The target is a UVR domain-containing protein from Eubacteriales, or possibly one domain of it: MRAKEKEDIRKRISAINTARIASFSAGGLPVKNMDEEKGFAVGQIRVLHREMKEAIKKEDYEGAALIRNTIQVWAKKLGEN

The starting binder was a nanobody, numbered here sequentially along its chain: QVQLVESGGGLVQPGGSLRLSCAASGFGFTILFMGWYRQAPGKQRELVARFYDNGSTDYADSVKGRFTISGDNAKNTVYLQMNSLKPEDTAVYYCNALIIDDSNGDRVYLYWGQGTQVTVSS

Structure prediction before any mutation:
């Protein structure tokens, strides 16, 4: 992957996830884009979540379950450390 | 808004058991995982167990075989059954949850509970 292409991907993901949500009550905190890998994971989760909702609308429950498993792989990266 | 409500902490003798509960209240969100972390005085917060919405789980090596995490996705609740408790398990236990807010552009949030004290002592 070229350096410019990699940087462009980083900027798009960062722009999606940069907004800090000021405090949510009861100890909730927004996920910040603390690094490139976590920012990319958030972007993937958001895209896959939309695809999963579309699969459910089409009653493709097997497809939705496969997408949910893929979301879990990305969600695990957000839970590391 | 999402709130995490923990319960079940307390004082127990070595070898005893406790069950922690954490419920996520609110609407318009999807939970990707819920889990438990703990922090003993002077130590870093560490993962204890995590329950994913597809039913898979993660455990810290130090608790495998003694602790069991389970979830009720219909109630947005996770449970941590802690058996064979040791003094080393003494800590504040925090629930957390990774969620997608379906009502707010599918934004992703990581929420933490307020913590519940677990003390294992004679």
């Amino acid at each position: 992957m070229r350096a410019k292409e990699k940087e462009d991907i980083r900027k798009r993901i960062s722009a999606i996830n940069t907004a800090r949500i000021a405090s949510f009550s009861a100890g909730g905190l927004p996920v910040k884009n603390m690094d490139e890998e976590k920012g990319f994971a958030v972007g993937q989760i958001r895209v896959l979540h939309r695809e999963m909702k579309e699969a459910i609308k089409k009653e493709d429950y097997e497809g939705a379950a496969l997408i949910r498993n893929t979301i879990q792989v990305w969600a695990k990266k957000l839970g590391e450390n | 808004q999402v709130q995490l409500v923990e319960s079940g902490g307390g004082l127990v003798q070595p070898g005893g058991s406790l069950r922690l509960s954490c419920a996520a209240s609110g609407f318009g969100f999807t939970i990707l995982f819920m889990g438990w972390y703990r922090q003993a005085p002077g130590k870093q917060r560490e993962l204890v167990a995590r329950f994913y919405d597809n039913g898979s789980t993660d455990y810290a090596d130090s608790v495998k075989g003694r602790f069991t995490i389970s979830g009720d996705n219909a109630k947005n609740t996770v449970y941590l059954q802690m058996n064979s408790l040791k003094p080393e398990d003494t800590a504040v236990y925090y629930c957390n949850a990774l969620i997608i807010d379906d009502s707010n552009g599918d934004r992703v949030y990581l929420y933490w509970g307020q913590g519940t004290q677990v003390t294992v002592s004679s």

Nothing was measured in a lab: the structures were computed, and each effect was judged from the predicted interface.

## Variant 1: F33I, I100T, Y109N

Together, F33I, I100T and Y109N were predicted to impair binding. In the starting binder, Phe33 in CDR1 rested against the target's Ala75 and Gly79. In CDR3, Ile100 lay against target Ile45 and His49, and Tyr109 against target Ile21 and Pro30. Each replacement offered less nonpolar surface, a plausible cost, but the variant could not be placed reliably and no single edit could be blamed. The starting design remained the running best.

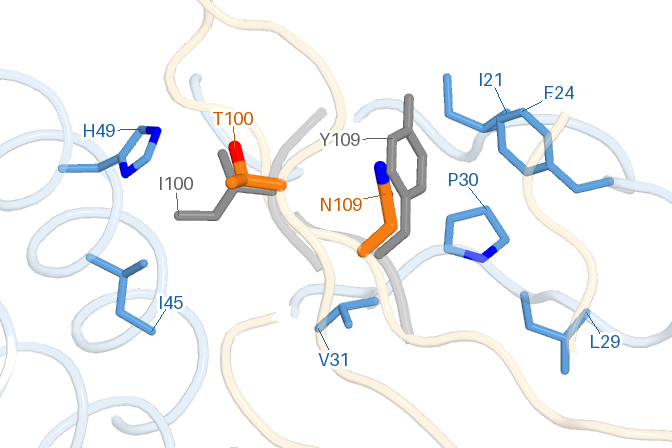
Y109N and I100T are overlaid on the earlier pose near target Ile21, Pro30, Ile45 and His49, with old side chains gray, new ones orange and target residues blue. Dashes in these pictures mark polar contacts in a single prediction; a bond that most other predictions lack is treated as absent in the text.

## Variant 2: D106L

On its own, D106L was predicted to impair binding and was dropped. The binder's Asp106, in CDR3, had formed salt bridges with the target's Arg50 and Lys53, leaned on its His49 and made a backbone hydrogen bond to its Arg46. Leucine cannot pair with positive charges, and in this background perhaps nothing made up for that loss. No dependable model of the new contacts emerged.

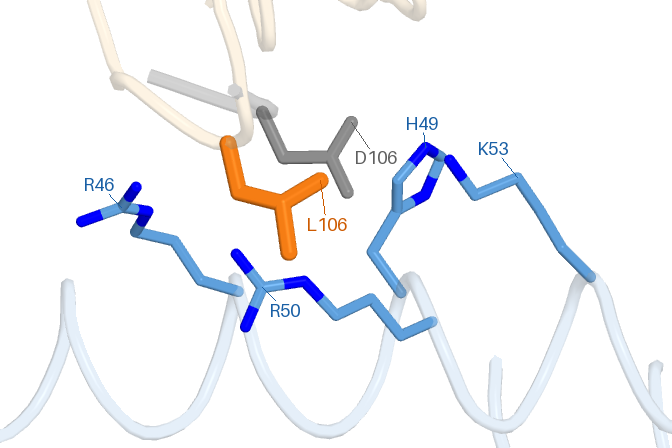
D106L is overlaid on the earlier pose beside target Arg46, His49, Arg50 and Lys53.

## Variant 3: Y52Q

The CDR2 edit Y52Q was predicted to impair binding. The binder's Tyr52 had lain against Gln72 and Lys76 on a target helix. An aromatic ring gives long side chains a flat, rigid surface to rest on, which flexible glutamine may have failed to supply. The variant's position on the target was uncertain, and tyrosine stayed.

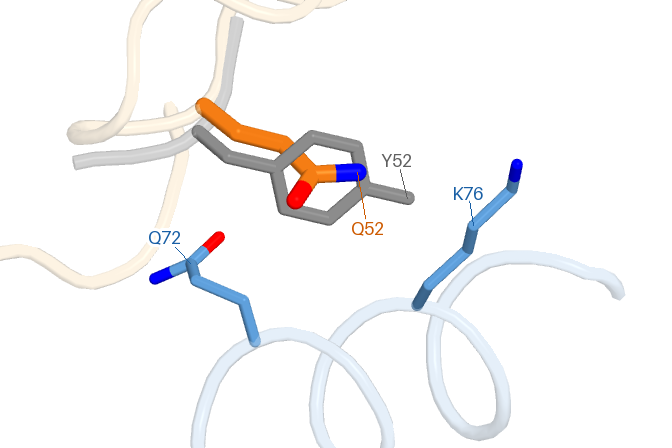
Y52Q is shown with target Gln72 and Lys76.

## Variant 4: L98N, D106I

Combining L98N with D106I was predicted to impair binding, so neither was kept. The binder's Leu98, in CDR3, had nestled against target Ala75 and Leu78, whose side chains offer no partner for a polar amide. Isoleucine at binder position 106 meanwhile removed the charge that had paired with target Arg50 and Lys53. Either edit could have been responsible, and there was no trustworthy pose to inspect.

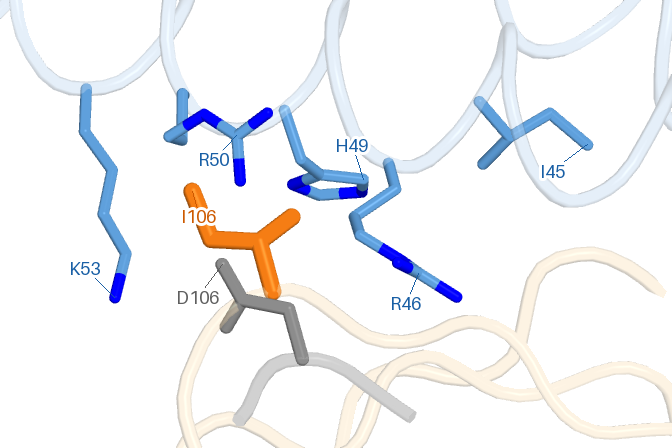
D106I appears among target Ile45, Arg46, His49, Arg50 and Lys53.

## Variant 5: Y52A, I100F, L110I

With Y52A, I100F and L110I, predicted binding was essentially unchanged. The binder's Ala52 still touched target Gln72 but no longer reached Lys76. Its larger Phe100 added target Arg46 to Ile45 and His49, and its Ile110, at a previously marginal position, met target Val31 and formed a hydrogen bond between its own backbone and that of target Leu29.

The binder also shifted, so that its Arg50 left target Gly79 and its Gly105 lost a hydrogen bond to target Arg46. Gains and losses may have cancelled, and the starting design remained the running best.

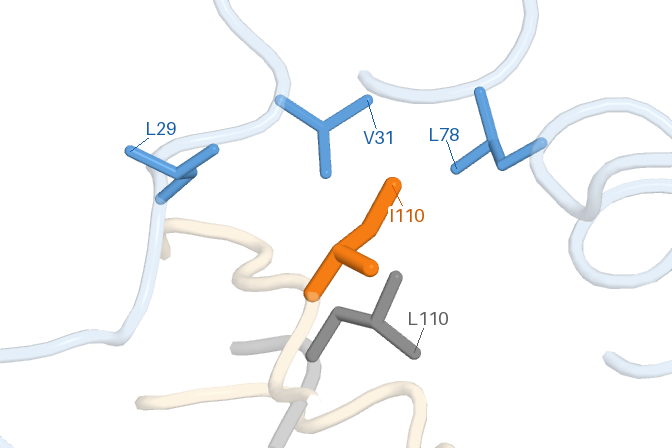
L110I is shown beside target Leu29, Val31 and Leu78.

## Variant 6: F33W

The single edit F33W was predicted to improve binding. Like phenylalanine, the binder's Trp33 covered target Ala75 and Gly79, where a helix gives way to a loop, but it also formed a hydrogen bond to the backbone of that alanine. Tryptophan has a ring NH that can donate to a carbonyl oxygen, which phenylalanine lacks. Adding this bond while preserving the nonpolar contact probably explained the gain. This variant became the running best.

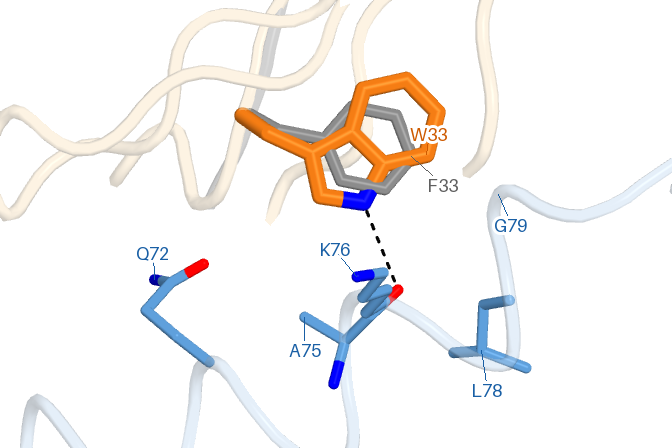
F33W is shown with target Gln72, Ala75, Lys76, Leu78 and Gly79.

## Variant 7: R107S

R107S left predicted binding about the same. The binder's Arg107, in CDR3, had sat near the target's Arg46, bringing like charges together, whereas serine only grazed that residue in a shifted pose. Relieving the apparent repulsion brought no clear benefit, perhaps because flexible arginines can move apart at little cost. The edit was not kept.

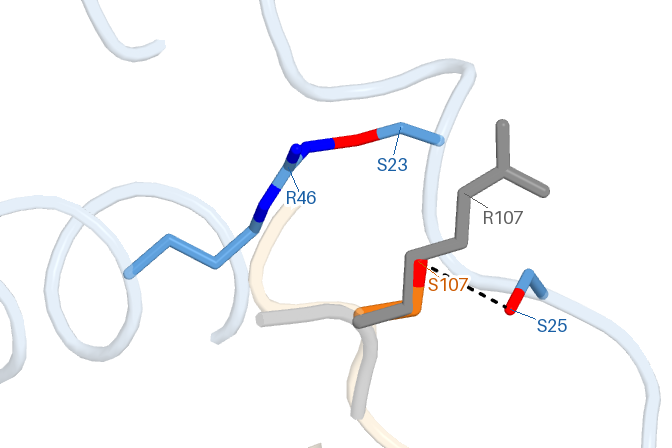
R107S appears near target Ser23, Ser25 and Arg46.

## Variant 8: L98G

L98G was predicted to impair binding severely and was discarded. Glycine removed the whole side chain that the binder had set against target Ala75 and Leu78, and no credible pose remained. The likely cost was lost hydrophobic contact, although glycine could also have loosened the base of CDR3. Both this result and the earlier variant containing L98N were consistent with a need for nonpolar bulk here.

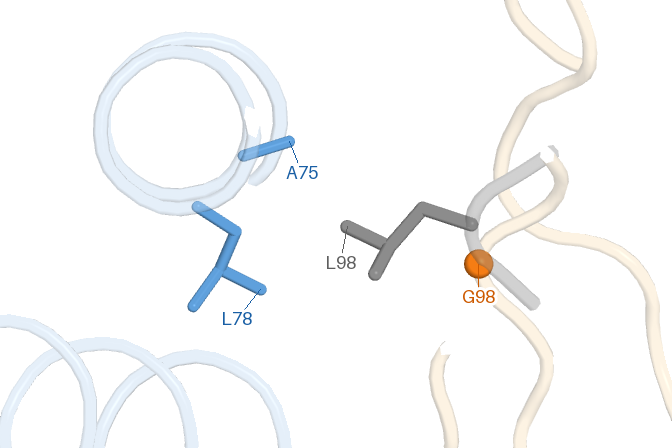
L98G is shown opposite target Ala75 and Leu78.

## Variant 9: D53N, D106L, V108I

As a group, D53N, D106L and V108I were predicted to improve binding. The binder's Asn53 retained aspartate's contact with target Arg68 and its hydrogen bond to target Gln72. Its Leu106 gave up a salt bridge with target Lys53 and contact with His49, but kept the backbone hydrogen bond to target Arg46 and lay along both that residue and Arg50. Its Ile108 reached target Ile45 as well as Val42, while binder Leu32 and Ile100 lost touch with Ile45. The like-charge encounter between binder Arg107 and target Arg46 also disappeared.

Arginine's hydrocarbon stem can accommodate a leucine. Yet D106L alone had been unfavorable, so its effect may have depended on the other edits or on Trp33, or its cost may simply have been outweighed. All three edits entered the running best.

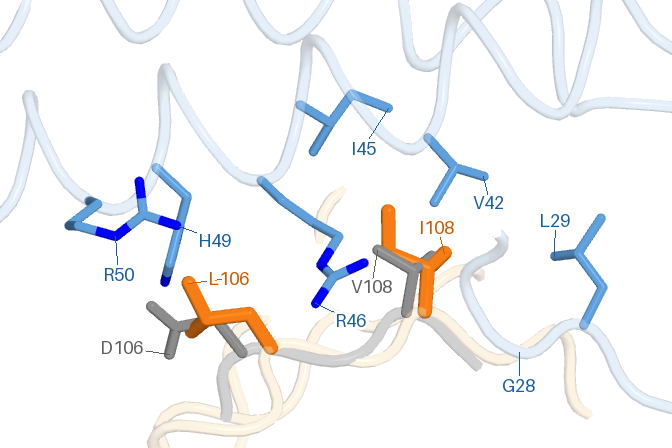
V108I and D106L are shown with target Val42, Ile45, Arg46, His49 and Arg50.

## Variant 10: L32N

The CDR1 edit L32N was predicted to impair binding greatly. The binder's Leu32 had touched target Ala75 while its backbone hydrogen-bonded to target Gln72. Asparagine is similar in size and has the same backbone, so the likelier problem was burying a polar amide against a nonpolar part of the helix. The variant could not be positioned with confidence, and leucine stayed.

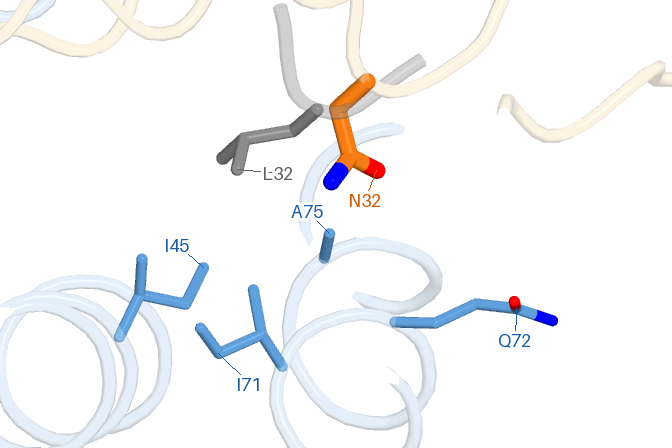
L32N appears with target Ile45, Ile71, Gln72 and Ala75.

## Variant 11: W33I, N54H, L106Y

The variant carrying W33I, N54H and L106Y was predicted to impair binding sharply and was set aside. Isoleucine at binder position 33 lacked both the ring and the hydrogen-bond donor that had engaged target Ala75. Histidine replaced the binder's Asn54, which had bonded to target Asn69 and touched Arg68 and Gln72, while tyrosine added bulk where leucine had met target Arg46 and Arg50. The effects could not be separated, and the new contacts were unresolved.

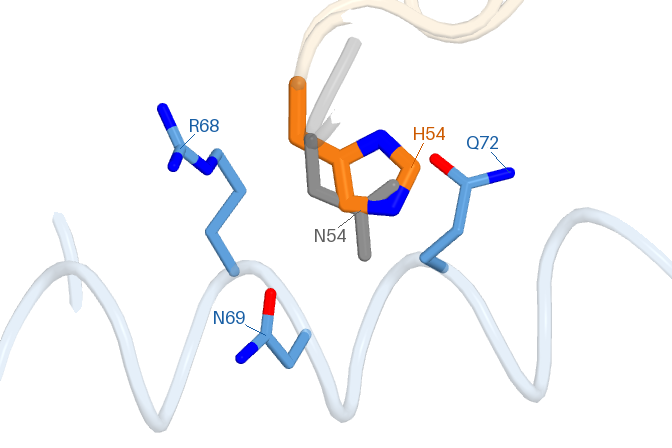
N54H is shown beside target Arg68, Asn69 and Gln72.

## Variant 12: W33R

By itself, W33R was predicted to impair binding severely. Arginine can donate hydrogen bonds, but it cannot reproduce the broad ring that the binder's Trp33 laid over target Ala75 and Gly79. It might also have brought a positive charge close to target Lys76. These remained inferences, since the modelled complex was unreliable, and tryptophan was retained.

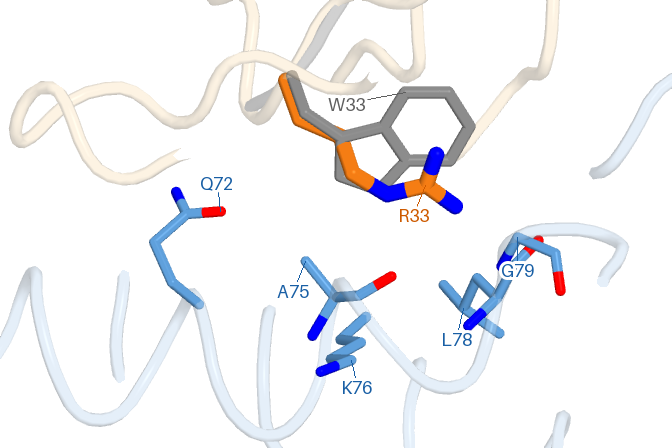
W33R is overlaid on the earlier pose near target Ala75, Lys76 and Gly79.

## Variant 13: W33Y

W33Y was predicted to impair binding by a large margin and was not adopted. The binder's Tyr33 still covered target Ala75 and Gly79, but the hydrogen bond to the target backbone vanished. As the pose shifted, binder Leu32 exchanged its contacts with target Gln72 and Ala75 for contact with Ile45, and binder Tyr109 left target Pro30. An aromatic ring with a donor was apparently insufficient, perhaps because tyrosine holds its hydroxyl in a different place from tryptophan's NH.

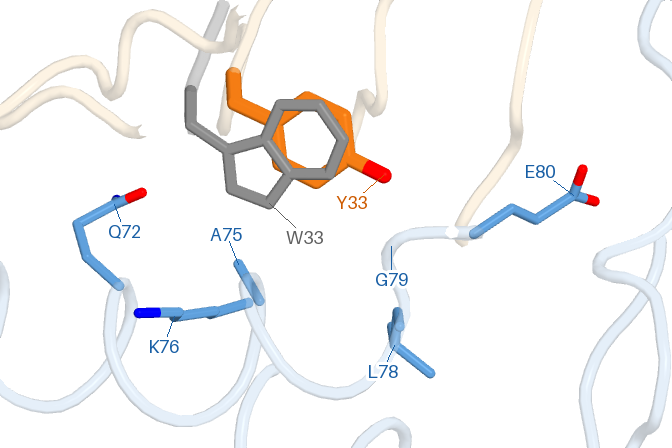
W33Y is shown with target Ala75, Lys76, Gly79 and Glu80.

## Variant 14: R107A, Y109E

Paired edits R107A and Y109E were predicted to improve binding. The binder's Arg107 had no stable target contact by this stage, and alanine merely brushed target Arg46. Its Glu109 lost tyrosine's contact with target Pro30 without finding a lasting partner. The pose moved, and binder Gly105 lost its backbone hydrogen bond to target Arg46.

These contacts did not explain the gain. One possibility was that a more negative CDR3 suited the positive stretch around target Arg46, Arg50 and Lys53, although removing the arginine alone in R107S had made little difference. Both edits joined the running best.

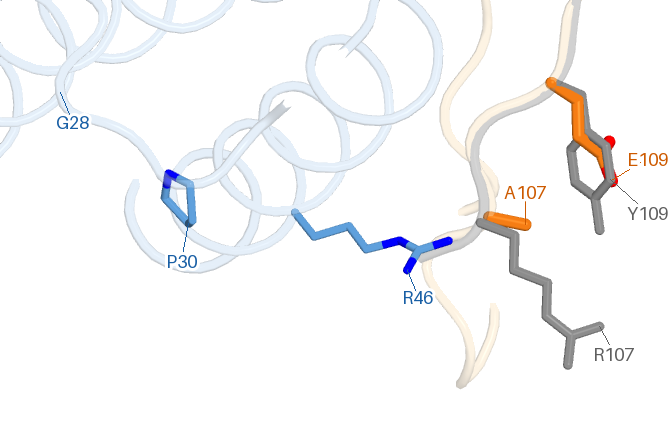
Y109E and R107A appear with target Gly28, Pro30 and Arg46.

## Variant 15: W33Y, N53D, G105Y

Together, W33Y, N53D and G105Y were predicted to impair binding greatly, and none was kept. The binder again lost the tryptophan that bonded to target Ala75, a change already very costly alone. N53D restored the original residue beside target Arg68 and Gln72, and G105Y put a large ring where glycine had only skimmed target Arg46. No reliable pose emerged, and W33Y could have masked the effects of the other two edits.

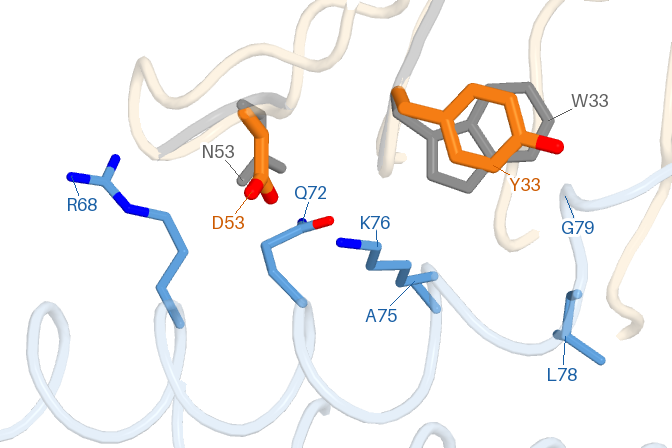
W33Y and N53D are overlaid on the earlier pose with target Arg68, Gln72, Ala75 and Gly79.

## Variant 16: I31V

Predicted binding held about steady with I31V. Neither isoleucine nor valine at this CDR1 position made a lasting contact with the target, which probably explained why a shorter side chain was tolerated. Elsewhere, binder Ile100 lost contact with target Arg46 without evident cost. The running best kept Ile31.

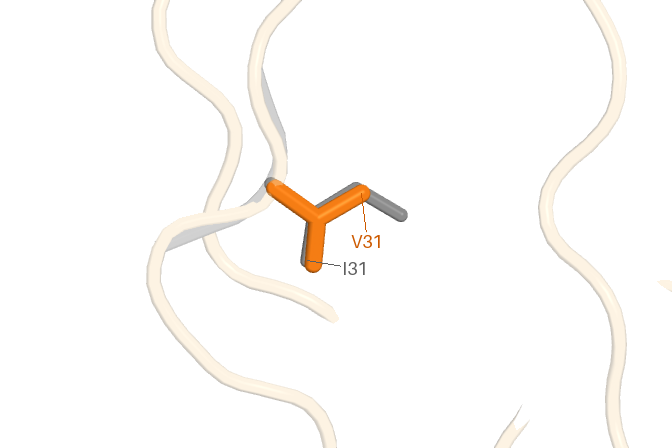
I31V is shown with no target residue near enough to be drawn.

## Variant 17: D58E, D102E, L106R

The combination of D58E, D102E and L106R was predicted to impair binding and was dropped. In a shifted pose, the binder's Glu58 scarcely reached target Lys76, with which aspartate had formed a salt bridge. Its Glu102 preserved the hydrogen bond to target His49 and the salt bridge with target Lys53. Its Arg106 kept the backbone bond to target Arg46, but traded leucine's nonpolar contacts for a positive charge near target Arg50. The changes at positions 58 and 106 therefore looked the likelier causes, though neither was isolated.

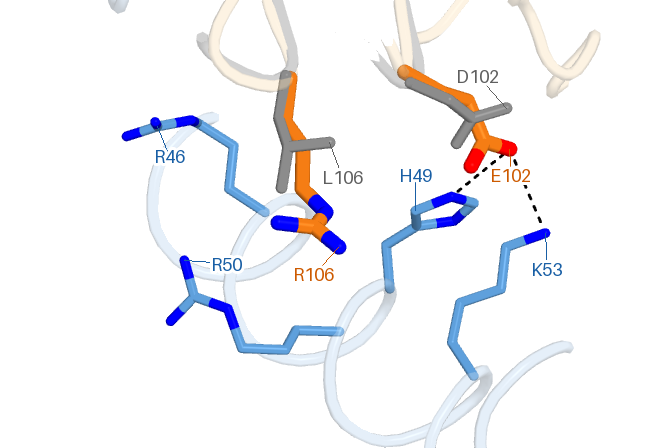
L106R and D102E are shown by target Arg46, His49, Arg50 and Lys53, with the old binder overlaid on the new pose.

## Variant 18: N54D, G105Y, L106I

N54D, G105Y and L106I were jointly predicted to impair binding severely. Aspartate removed the donor group from binder position 54, which had hydrogen-bonded to target Asn69. Tyrosine at 105 and beta-branched isoleucine at 106 may have constrained the binder's loop where it met target Arg46 and Arg50. Without a dependable structure or separate edits, the cause stayed open, and the running best was unchanged.

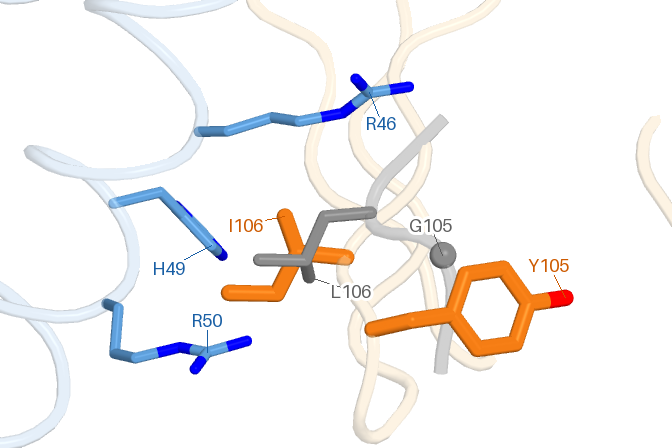
L106I and G105Y appear beside target Arg46, His49 and Arg50.

## Variant 19: L32F, Y52A, D58S

Making L32F, Y52A and D58S together was predicted to impair binding. The binder shifted, and its Phe32 met target Ile45 and Ile71 instead of Ala75 while keeping the backbone bond to target Gln72. Its Ala52 touched only that glutamine, and its Ser58 had no steady partner. Target Lys76 thus lost both its aromatic neighbor and its salt bridge, a plausible cost that a new contact between binder Trp112 and target Glu80 apparently did not offset. None of the edits was kept.

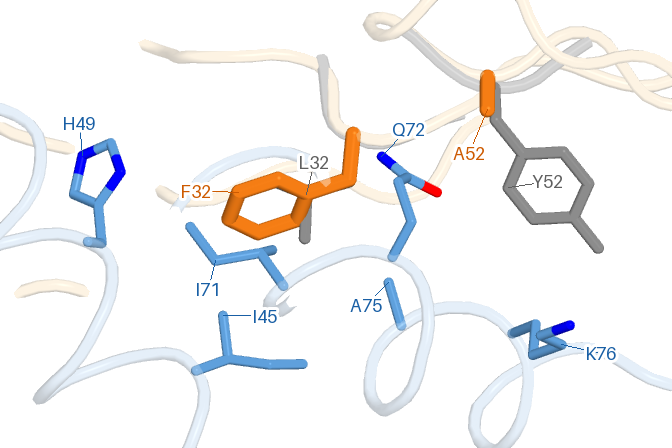
L32F and Y52A are shown with target Ile45, Ile71, Gln72, Ala75 and Lys76.

## The resulting design

The overall best was variant 14, carrying F33W, D53N, D106L, R107A, V108I and Y109E. These edits were predicted to improve binding greatly over the start, although confidence in the modelled interface was only moderate.

Its sequence was: QVQLVESGGGLVQPGGSLRLSCAASGFGFTILWMGWYRQAPGKQRELVARFYNNGSTDYADSVKGRFTISGDNAKNTVYLQMNSLKPEDTAVYYCNALIIDDSNGLAIELYWGQGTQVTVSS

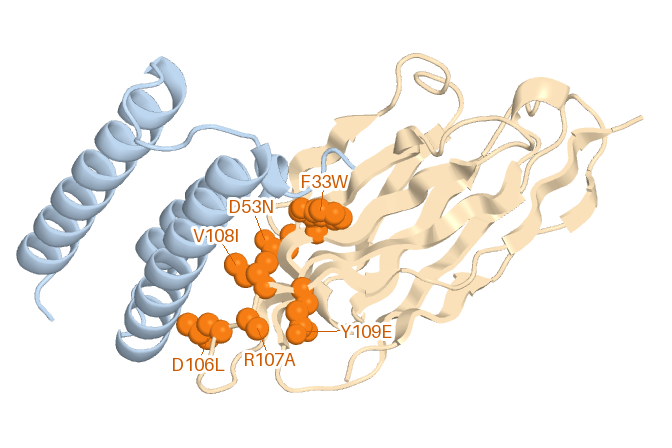
The whole final complex is shown with the target pale blue, the binder pale orange and side chains that differ from the start as orange spheres.

## What the predictions favored

The clearest preferences centered on the target's Ala75. The predictions favored tryptophan at binder position 33, covering target Ala75 and Gly79 and bonding to the backbone, with nonpolar leucines at binder positions 32 and 98. Along the same helix, the best design set Tyr52 and Asp58 against target Lys76, and the small polar Asn53 and Asn54 among target Arg68, Asn69 and Gln72. Of these CDR2 positions, only 52 was edited alone.

On the other target helix, the favored CDR3 placed nonpolar Ile100, Leu106 and Ile108 along the stretch from target Val42 to Arg50, with acidic Asp102 engaging target His49 and Lys53. Leu106 and a more negative CDR3 were favored only within combined edits, while binder positions 31 and 107 tolerated the smaller side chains tried.

The predictions argued most strongly against replacing the binder's Trp33, even with tyrosine, making its Leu32 polar or removing the side chain of its Leu98. More tentatively, they disfavored leaving target Lys76 without partners and placing a positive charge beside target Arg50.